Changing a minibinder against a phage ABA sandwich domain

A tryptophan sits midway along a run of loops on the phage ABA sandwich domain-containing protein, offering a broad aromatic ring among valines, acidic residues and a second tryptophan. Those loops were the target site for a helical minibinder of 76 residues.

Target sequence: MNDQQLLELAAKAASMDPPFDKNGVFSAWVGTVEHGHWWDPLNDDGDALRLAVQLDLLIYSYSAEQKCVAKWFAEGFVVEYWHWNQSQGQGAAMRRAIVRAAAEIGKATP

Starting binder: MSLSKEQEKELKKIIKATAKIAAAELVKKEGGEKEFRRLMRQVRFEVHALGHDDEEFKEFTKKAMVEAWKEAFKAQ

The two are predicted to dock like this:
Amino acid sequence: MNDQQLLELAAKAASMDPPFDKNGVFSAWVGTVEHGHWWDPLNDDGDALRLAVQLDLLIYSYSAEQKCVAKWFAEGFVVEYWHWNQSQGQGAAMRRAIVRAAAEIGKATP
Amino acid sequence: MSLSKEQEKELKKIIKATAKIAAAELVKKEGGEKEFRRLMRQVRFEVHALGHDDEEFKEFTKKAMVEAWKEAFKAQ
């Protein structure tokens, strides 16, 4: 599943407004027009955190094992690994785990 | 399919004009802000389909959207 597909499903889980397009990049706007921004939870810590809070995700960071885990109530979880020499390492892995977990919830959302 | 520099300039002009026209119509309407956000999301999606939704263009579209809405709101 590519990043666009992940973001579309995560947006669905978060009940964000359409449009959705399985073949294109989905990008939602959050907030009022005057004070908002393009939603970007893969690259923005605030958007990722708000997504995790909205969906009641359990988040684990295992620095010794270089992994991040996001878990939801349906007994599902996702794991993302990182490496110390990566420029966006641990934070990017956590954001990606959150988005992947949200996408799984979105798949289950009618 | 990427756009030429000239095509990019024309697309930016069209987006800015579209945002201004749409904001002027939608700021008056109940639910218009939500519809304006939906319209601008669709515009950005179409730019991506042309292969041109990079970080600079994402920021341009945000600024055009915000500026158009502010101008329409103040003129109301």
């Amino acid at each position: 599943m590519n990043d666009q597909q992940l973001l579309e499903l995560a947006a669905k889980a978060a009940s964000m407004d359409p449009p959705f397009d399985k073949n294109g990049v989905f990008s939602a706007w959050v907030g009022t027009v005057e004070h908002g921004h393009w939603w970007d939870p893969l690259n923005d810590d605030g958007d990722a955190l708000r997504l995790a809070v909205q969906l009641d995700l359990l988040i684990y960071s295992y620095s010794a094992e270089q992994k991040c885990v996001a878990k939801w109530f349906a007994e599902g979880f996702v794991v993302e690994y990182w490496h110390w020499n990566q420029s966006q390492g641990q934070g990017a892995a956590m954001r990606r785990a959150i988005v992947r977990a949200a996408a799984e919830i979105g798949k289950a959302t009618p | 399919m990427s756009l030429s520099k000239e095509q990019e300039k024309e697309l930016k002009k069209i987006i800015k004009a579209t945002a201004k026209i749409a904001a002027a119509e939608l700021v008056k309407k109940e639910g218009g802000e939500k519809e304006f956000r939906r319209l601008m999301r669709q515009v950005r999606f179409e730019v991506h389909a042309l292969g041109h939704d990079d970080e600079e263009f994402k920021e341009f579209t945000k600024k055009a959207m915000v500026e158009a809405w502010k101008e329409a709101f103040k003129a109301q």

All structures and shifts in binding described here were computed, and none was checked by experiment.

At the start, the binder's second helix laid E33, F36 and R37 against target V33, and reached target S27, D21 and V25 through R44, F45 and H48, respectively. Its third helix met target W29, V33, E34 and W38. Each step changed the parent sequence, meaning the best design so far, and changes were carried forward only when predicted binding improved.

Step 1 put R37->Q/W69->R on the binder, and predicted binding fell below that of the parent sequence. R37 had rested on target W29 and V33, and W69 on the same valine. The variant could not be placed reliably, but both changes may have removed nonpolar cover from that valine.

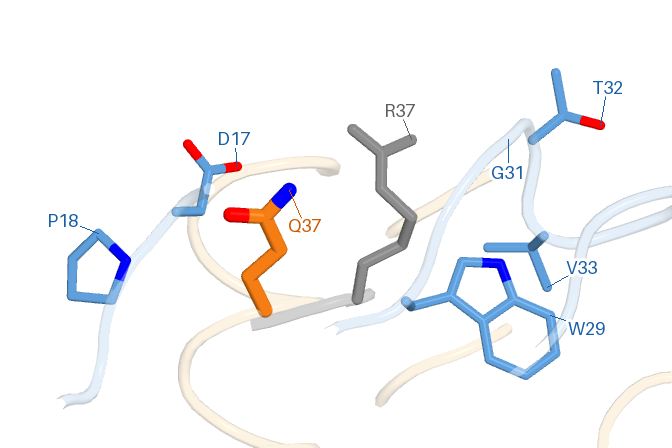
R37->Q overlaid on the parent pose near target W29 and V33, with the old side chain gray, the new one orange and target residues blue. These views use one predicted model apiece and draw its polar contacts as dashes; the text goes by what most predictions agree on, which may be fewer bonds.

In step 2, the M65->I/V66->H variant's affinity was estimated to be far lower than the parent's. M65 had lain against target W29 and V33, which V66 only grazed. No dependable pose emerged; a branched isoleucine, a bulkier and more polar histidine, or both may have fitted this patch poorly.

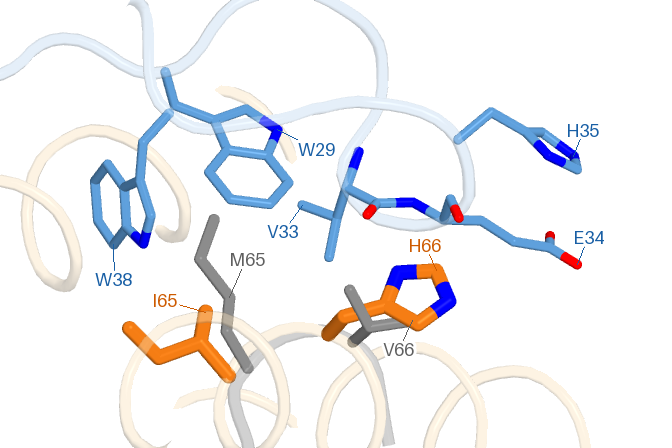
M65->I/V66->H overlaid on the parent pose beside target W29, V33 and E34.

Step 3, K34->N/Q42->M/H48->W/K58->Y, was predicted to weaken binding greatly. K34 and K58 had formed salt bridges with target D17 and D40, H48 had touched target V25, and Q42 had no lasting partner. The new arrangement was uncertain, though removing positive charge beside an acidic surface was a plausible cost.

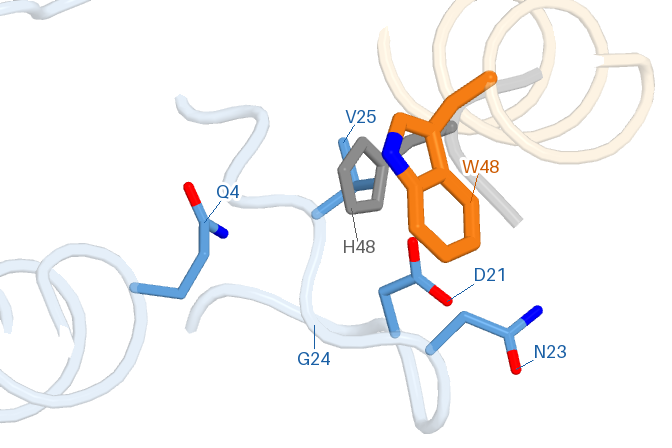
H48->W with target D21, N23 and V25.

When step 4 introduced F45->Q/H48->L/F73->K, modelled binding improved greatly, and the variant became the parent sequence. F45 had leaned on target D21, an awkward partner for a nonpolar ring. Q45 instead hydrogen-bonded to the backbone of target F20 and touched V25 and S27. L48 kept the contact with target V25, while K73 made a salt bridge to target E34 where F73 had no steady contact. Binder R37 and R41 also gained hydrogen bonds to the target backbone. Better polar pairing probably helped, although no single change could be credited.

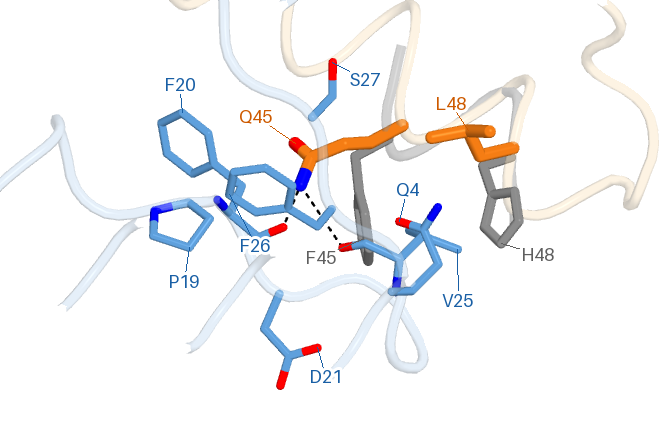
F45->Q/H48->L among target F20, D21, V25 and S27.

Step 5, E33->R/Q42->F/K70->H, gave what was predicted to be a much worse binder. E33 had hydrogen-bonded to the backbone of target V33, Q42 had met target F20, and K70 had lain against target E34. Reversing the charge at position 33 may have hurt, but there was no trustworthy pose to show it.

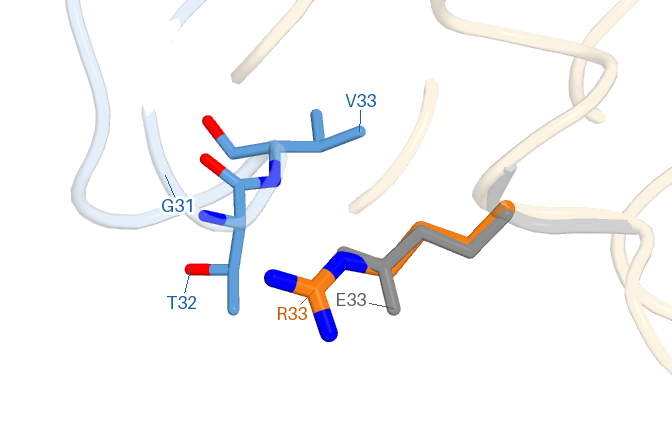
E33->R overlaid on the parent pose near target G31, T32 and V33.

Step 6 put E33->V/E46->K/K58->L/K62->M on the binder, and predicted binding dropped steeply. E46 had paired with target K22 and K58 with target D40, while K62 had rested on target W29. The variant's placement was unresolved, but the new side chains could preserve neither those salt bridges nor binder E33's hydrogen bond.

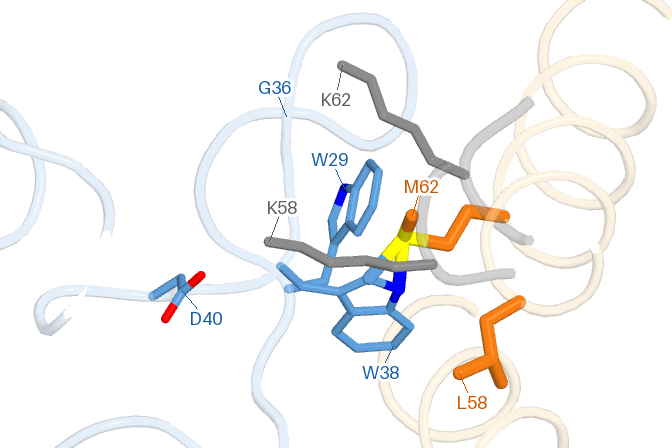
K58->L/K62->M with target W29, W38 and D40.

In step 7, the R38->F/Q45->W variant's affinity was estimated to be lower than the parent's. F38 reached target P19, where R38 had lacked a stable partner. W45 touched target D21 and V25, bonding to the backbone of V25 in place of F20. Binder E46 lost its salt bridge to target K22, so the larger rings may have disturbed more than they added.

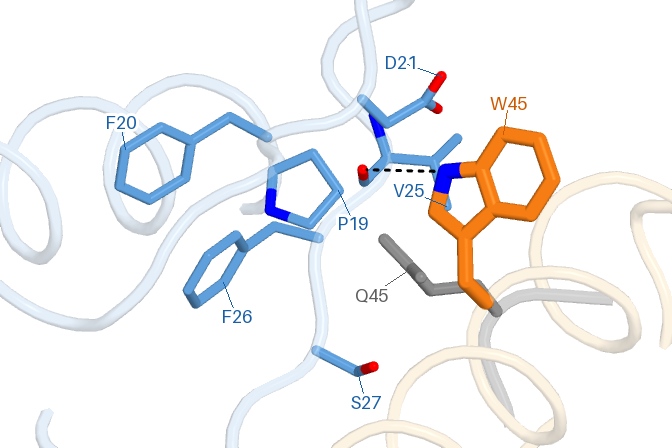
Q45->W beside target F20, D21 and V25.

Step 8, R37->L/R44->Y, was predicted to weaken binding sharply. L37 still covered target W29 and V33 but lacked arginine's hydrogen bond to the G31 backbone. Y44 kept target W38 and gave up S27. Binder M65 also left target V33 and W38, and R41 lost its bond to the target D17 backbone, suggesting a wider rearrangement.

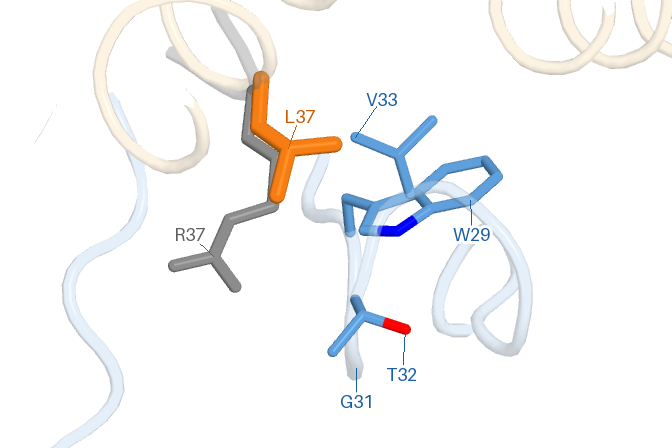
R37->L with target W29, G31 and V33.

When step 9 introduced E33->S/R41->H/E46->D/T61->D, modelled binding was much weaker. E33 and R41 had bonded to the target backbone, E46 had paired with target K22, and T61 had touched target W38. With no reliable pose, one possibility was that the shortened side chains missed their partners; another was that aspartate sat poorly against tryptophan.

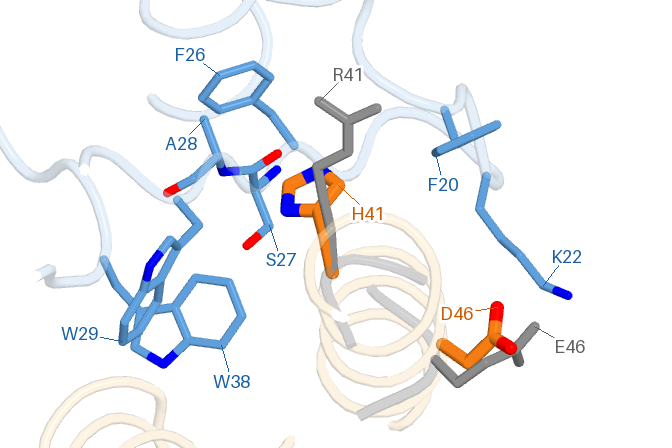
R41->H/E46->D overlaid on the parent pose near target F20, K22 and S27.

Step 10, R37->I/M65->F, was predicted to give a better binder, and it became the parent sequence. I37 lost the bond to target G31 but kept W29 and V33 and added T32. F65 merely brushed target V33, whereas methionine had also covered W29 and W38. Meanwhile, binder M40 came into contact with target W29. Isoleucine's branching may have suited this loop, though its different companion change prevented a clean comparison with leucine.

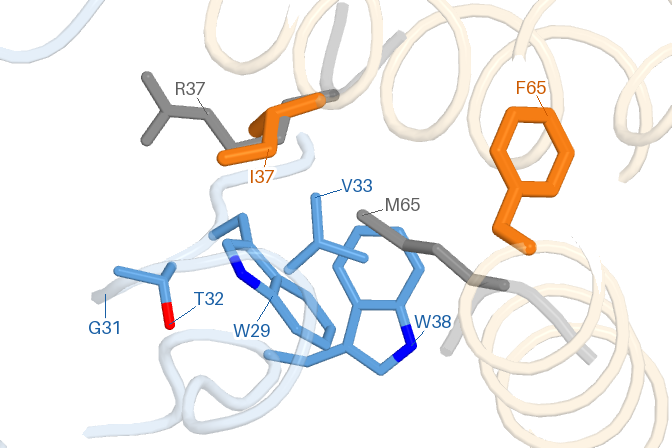
R37->I/M65->F among target W29, T32, V33 and W38.

Step 11 put R41->Y/Q42->K/R44->N/L48->Y on the binder, and predicted binding went far down. Y41 still touched target F20 but lost arginine's salt bridge to D17 and its bonds to the D17, P18 and S27 backbone. K42 left target F20, N44 lost target S27 and scarcely reached W38, and Y48 stayed on target V25. The vanished polar network was a likely cost.

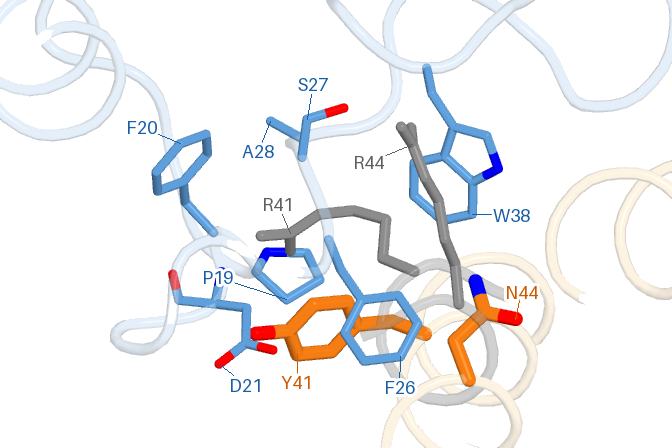
R41->Y/R44->N with target F20, S27 and W38.

In step 12, the F36->G/E59->R variant's affinity was estimated to be far below the parent's. Glycine removed the ring that had pressed on target V33, while position 59 made no steady contact before or after. Binder R41 also lost its salt bridge to target D17. Beyond the missing packing, glycine's flexibility may have loosened the second helix.

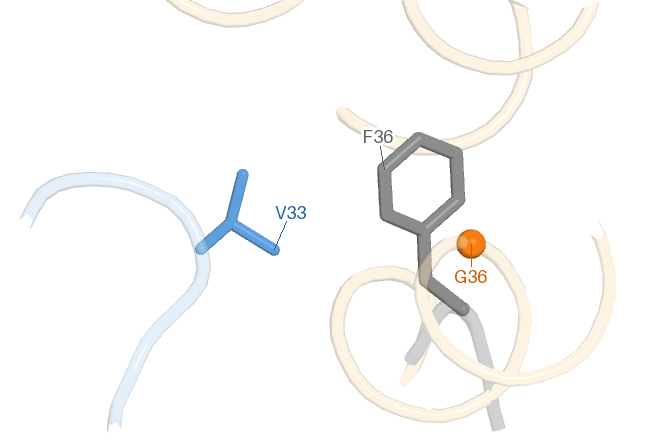
F36->G next to target V33.

Step 13, E8->K/R38->K/R44->Y/L48->A, was predicted to improve binding and became the parent sequence. Y44 lay against target V25, whereas arginine had met S27 and W38, and the small A48 still touched V25. K38 gave up target F20, and position 8, on the first helix, remained without a partner. Binder Q45 gained a hydrogen bond to target S27, and K58 to the target F26 backbone. The same tyrosine had accompanied a large predicted loss in step 8, so context seemed to matter; perhaps alanine made room for its ring.

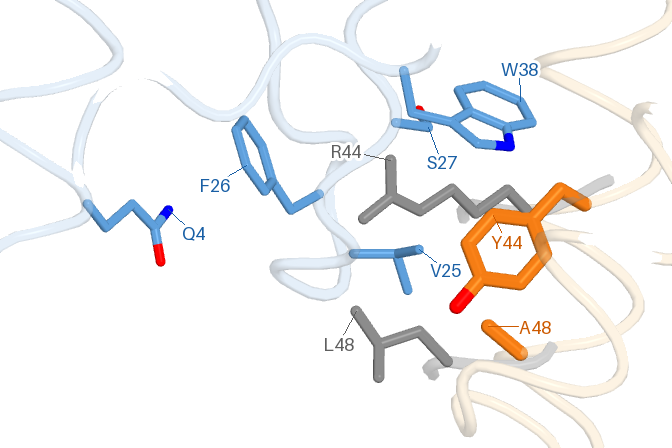
R44->Y/L48->A with target V25, S27 and W38.

When step 14 introduced M40->R/Y44->M, modelled binding weakened greatly. M40 had spanned target W29 and W38, and Y44 had covered target V25. The new contacts could not be determined, but a charge between the tryptophans or the loss of the tyrosine ring could have been responsible.

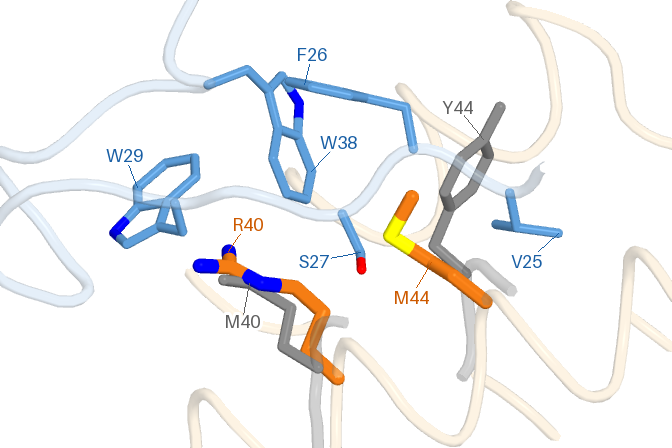
M40->R/Y44->M beside target V25, W29 and W38.

Step 15, M40->I/R41->N/A49->T/K62->M, yielded a binder expected to be far worse. I40 lost target W38 and hardly reached W29. N41 traded bonds to the target P18 and S27 backbone for a bond to that of W29, touching P19 and A28. Position 49 shifted its glancing contact from target N23 to F20, and M62 kept both tryptophans. Binder Y44 and Q45 lost their previous partners, suggesting that the second helix had moved.

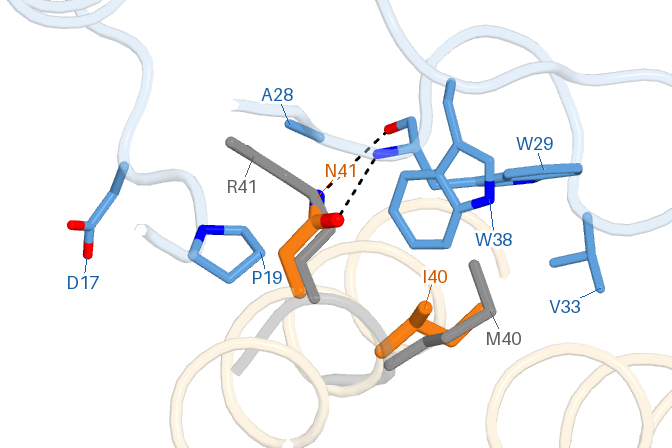
M40->I/R41->N near target P19, A28, W29 and W38, with the old binder overlaid on the new pose.

Step 16 put Q45->R/K58->F on the binder, and predicted binding fell a long way. R45 retained target D21 and S27 and added V25. F58 retained target W38 and rested against F26, replacing lysine's hydrogen bond to that residue's backbone. These modest differences did not explain so large a drop.

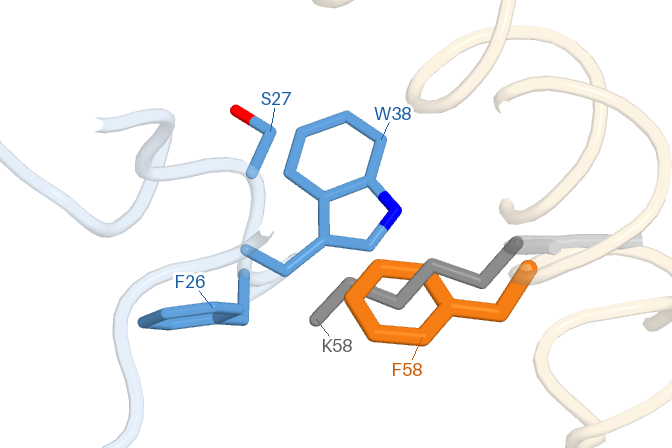
K58->F with target F26, S27 and W38.

In step 17, the E33->L/R41->E/E59->L variant's affinity was estimated to be much lower than the parent's. E33 had bonded to the backbone of target V33 and R41 to that of P18 and S27, while E59 had only skimmed target W38. No pose was convincing, but leucine's side chain cannot hydrogen-bond, and glutamate would be a poor substitute for a donor beside backbone carbonyls.

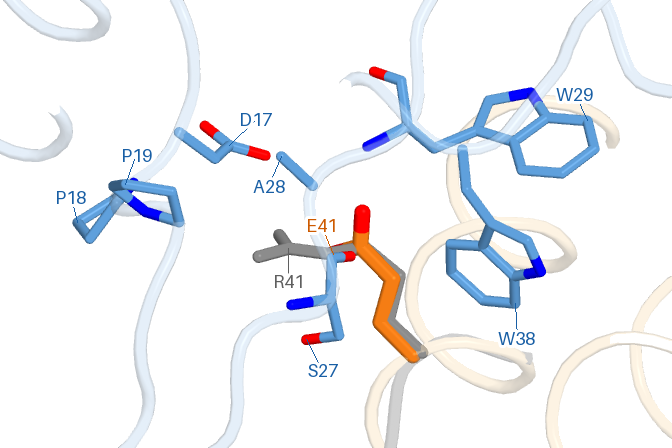
R41->E overlaid on the parent pose near target D17, P18 and S27.

The best design overall came from step 13 and was predicted to bind far better than the start. It carried E8->K/R37->I/R38->K/R44->Y/F45->Q/H48->A/M65->F/F73->K.

Final binder: MSLSKEQKKELKKIIKATAKIAAAELVKKEGGEKEFIKLMRQVYQEVAALGHDDEEFKEFTKKAFVEAWKEAKKAQ

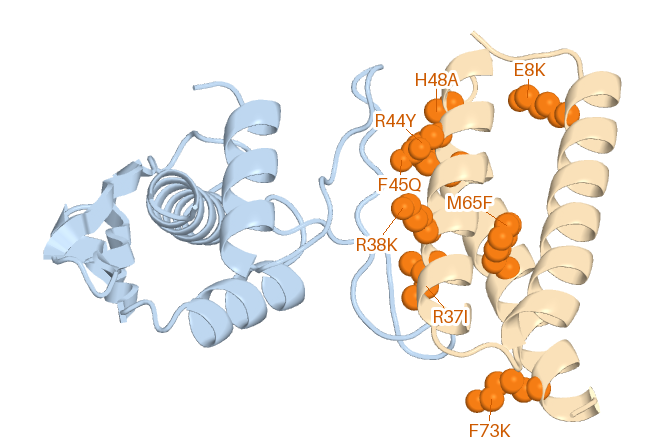
The final complex, with the target pale blue, the binder pale orange and side chains that differ from the start shown as orange spheres.

Taken together, the predictions favored nonpolar cover for the target's valines and tryptophans. Binder F36, I37, V66 and W69 surrounded target V33, M40 and the long chain of K62 spanned target W29 and W38, and Y44 with a small A48 covered target V25. Around that packing, they favored polar side chains able to reach the loops: binder E33, R41 and K58 bonding to the target backbone, Q45 to target S27, and K73 pairing with target E34.

Because every step combined changes, these preferences remained inferences. The predictions argued against glycine at binder position 36, charge or branching at 40, large aromatic rings at 45, and replacing E33, R41 or K58. They favored a binder that fitted closely around the nonpolar side chains while keeping its hydrogen bonds to the loop backbone.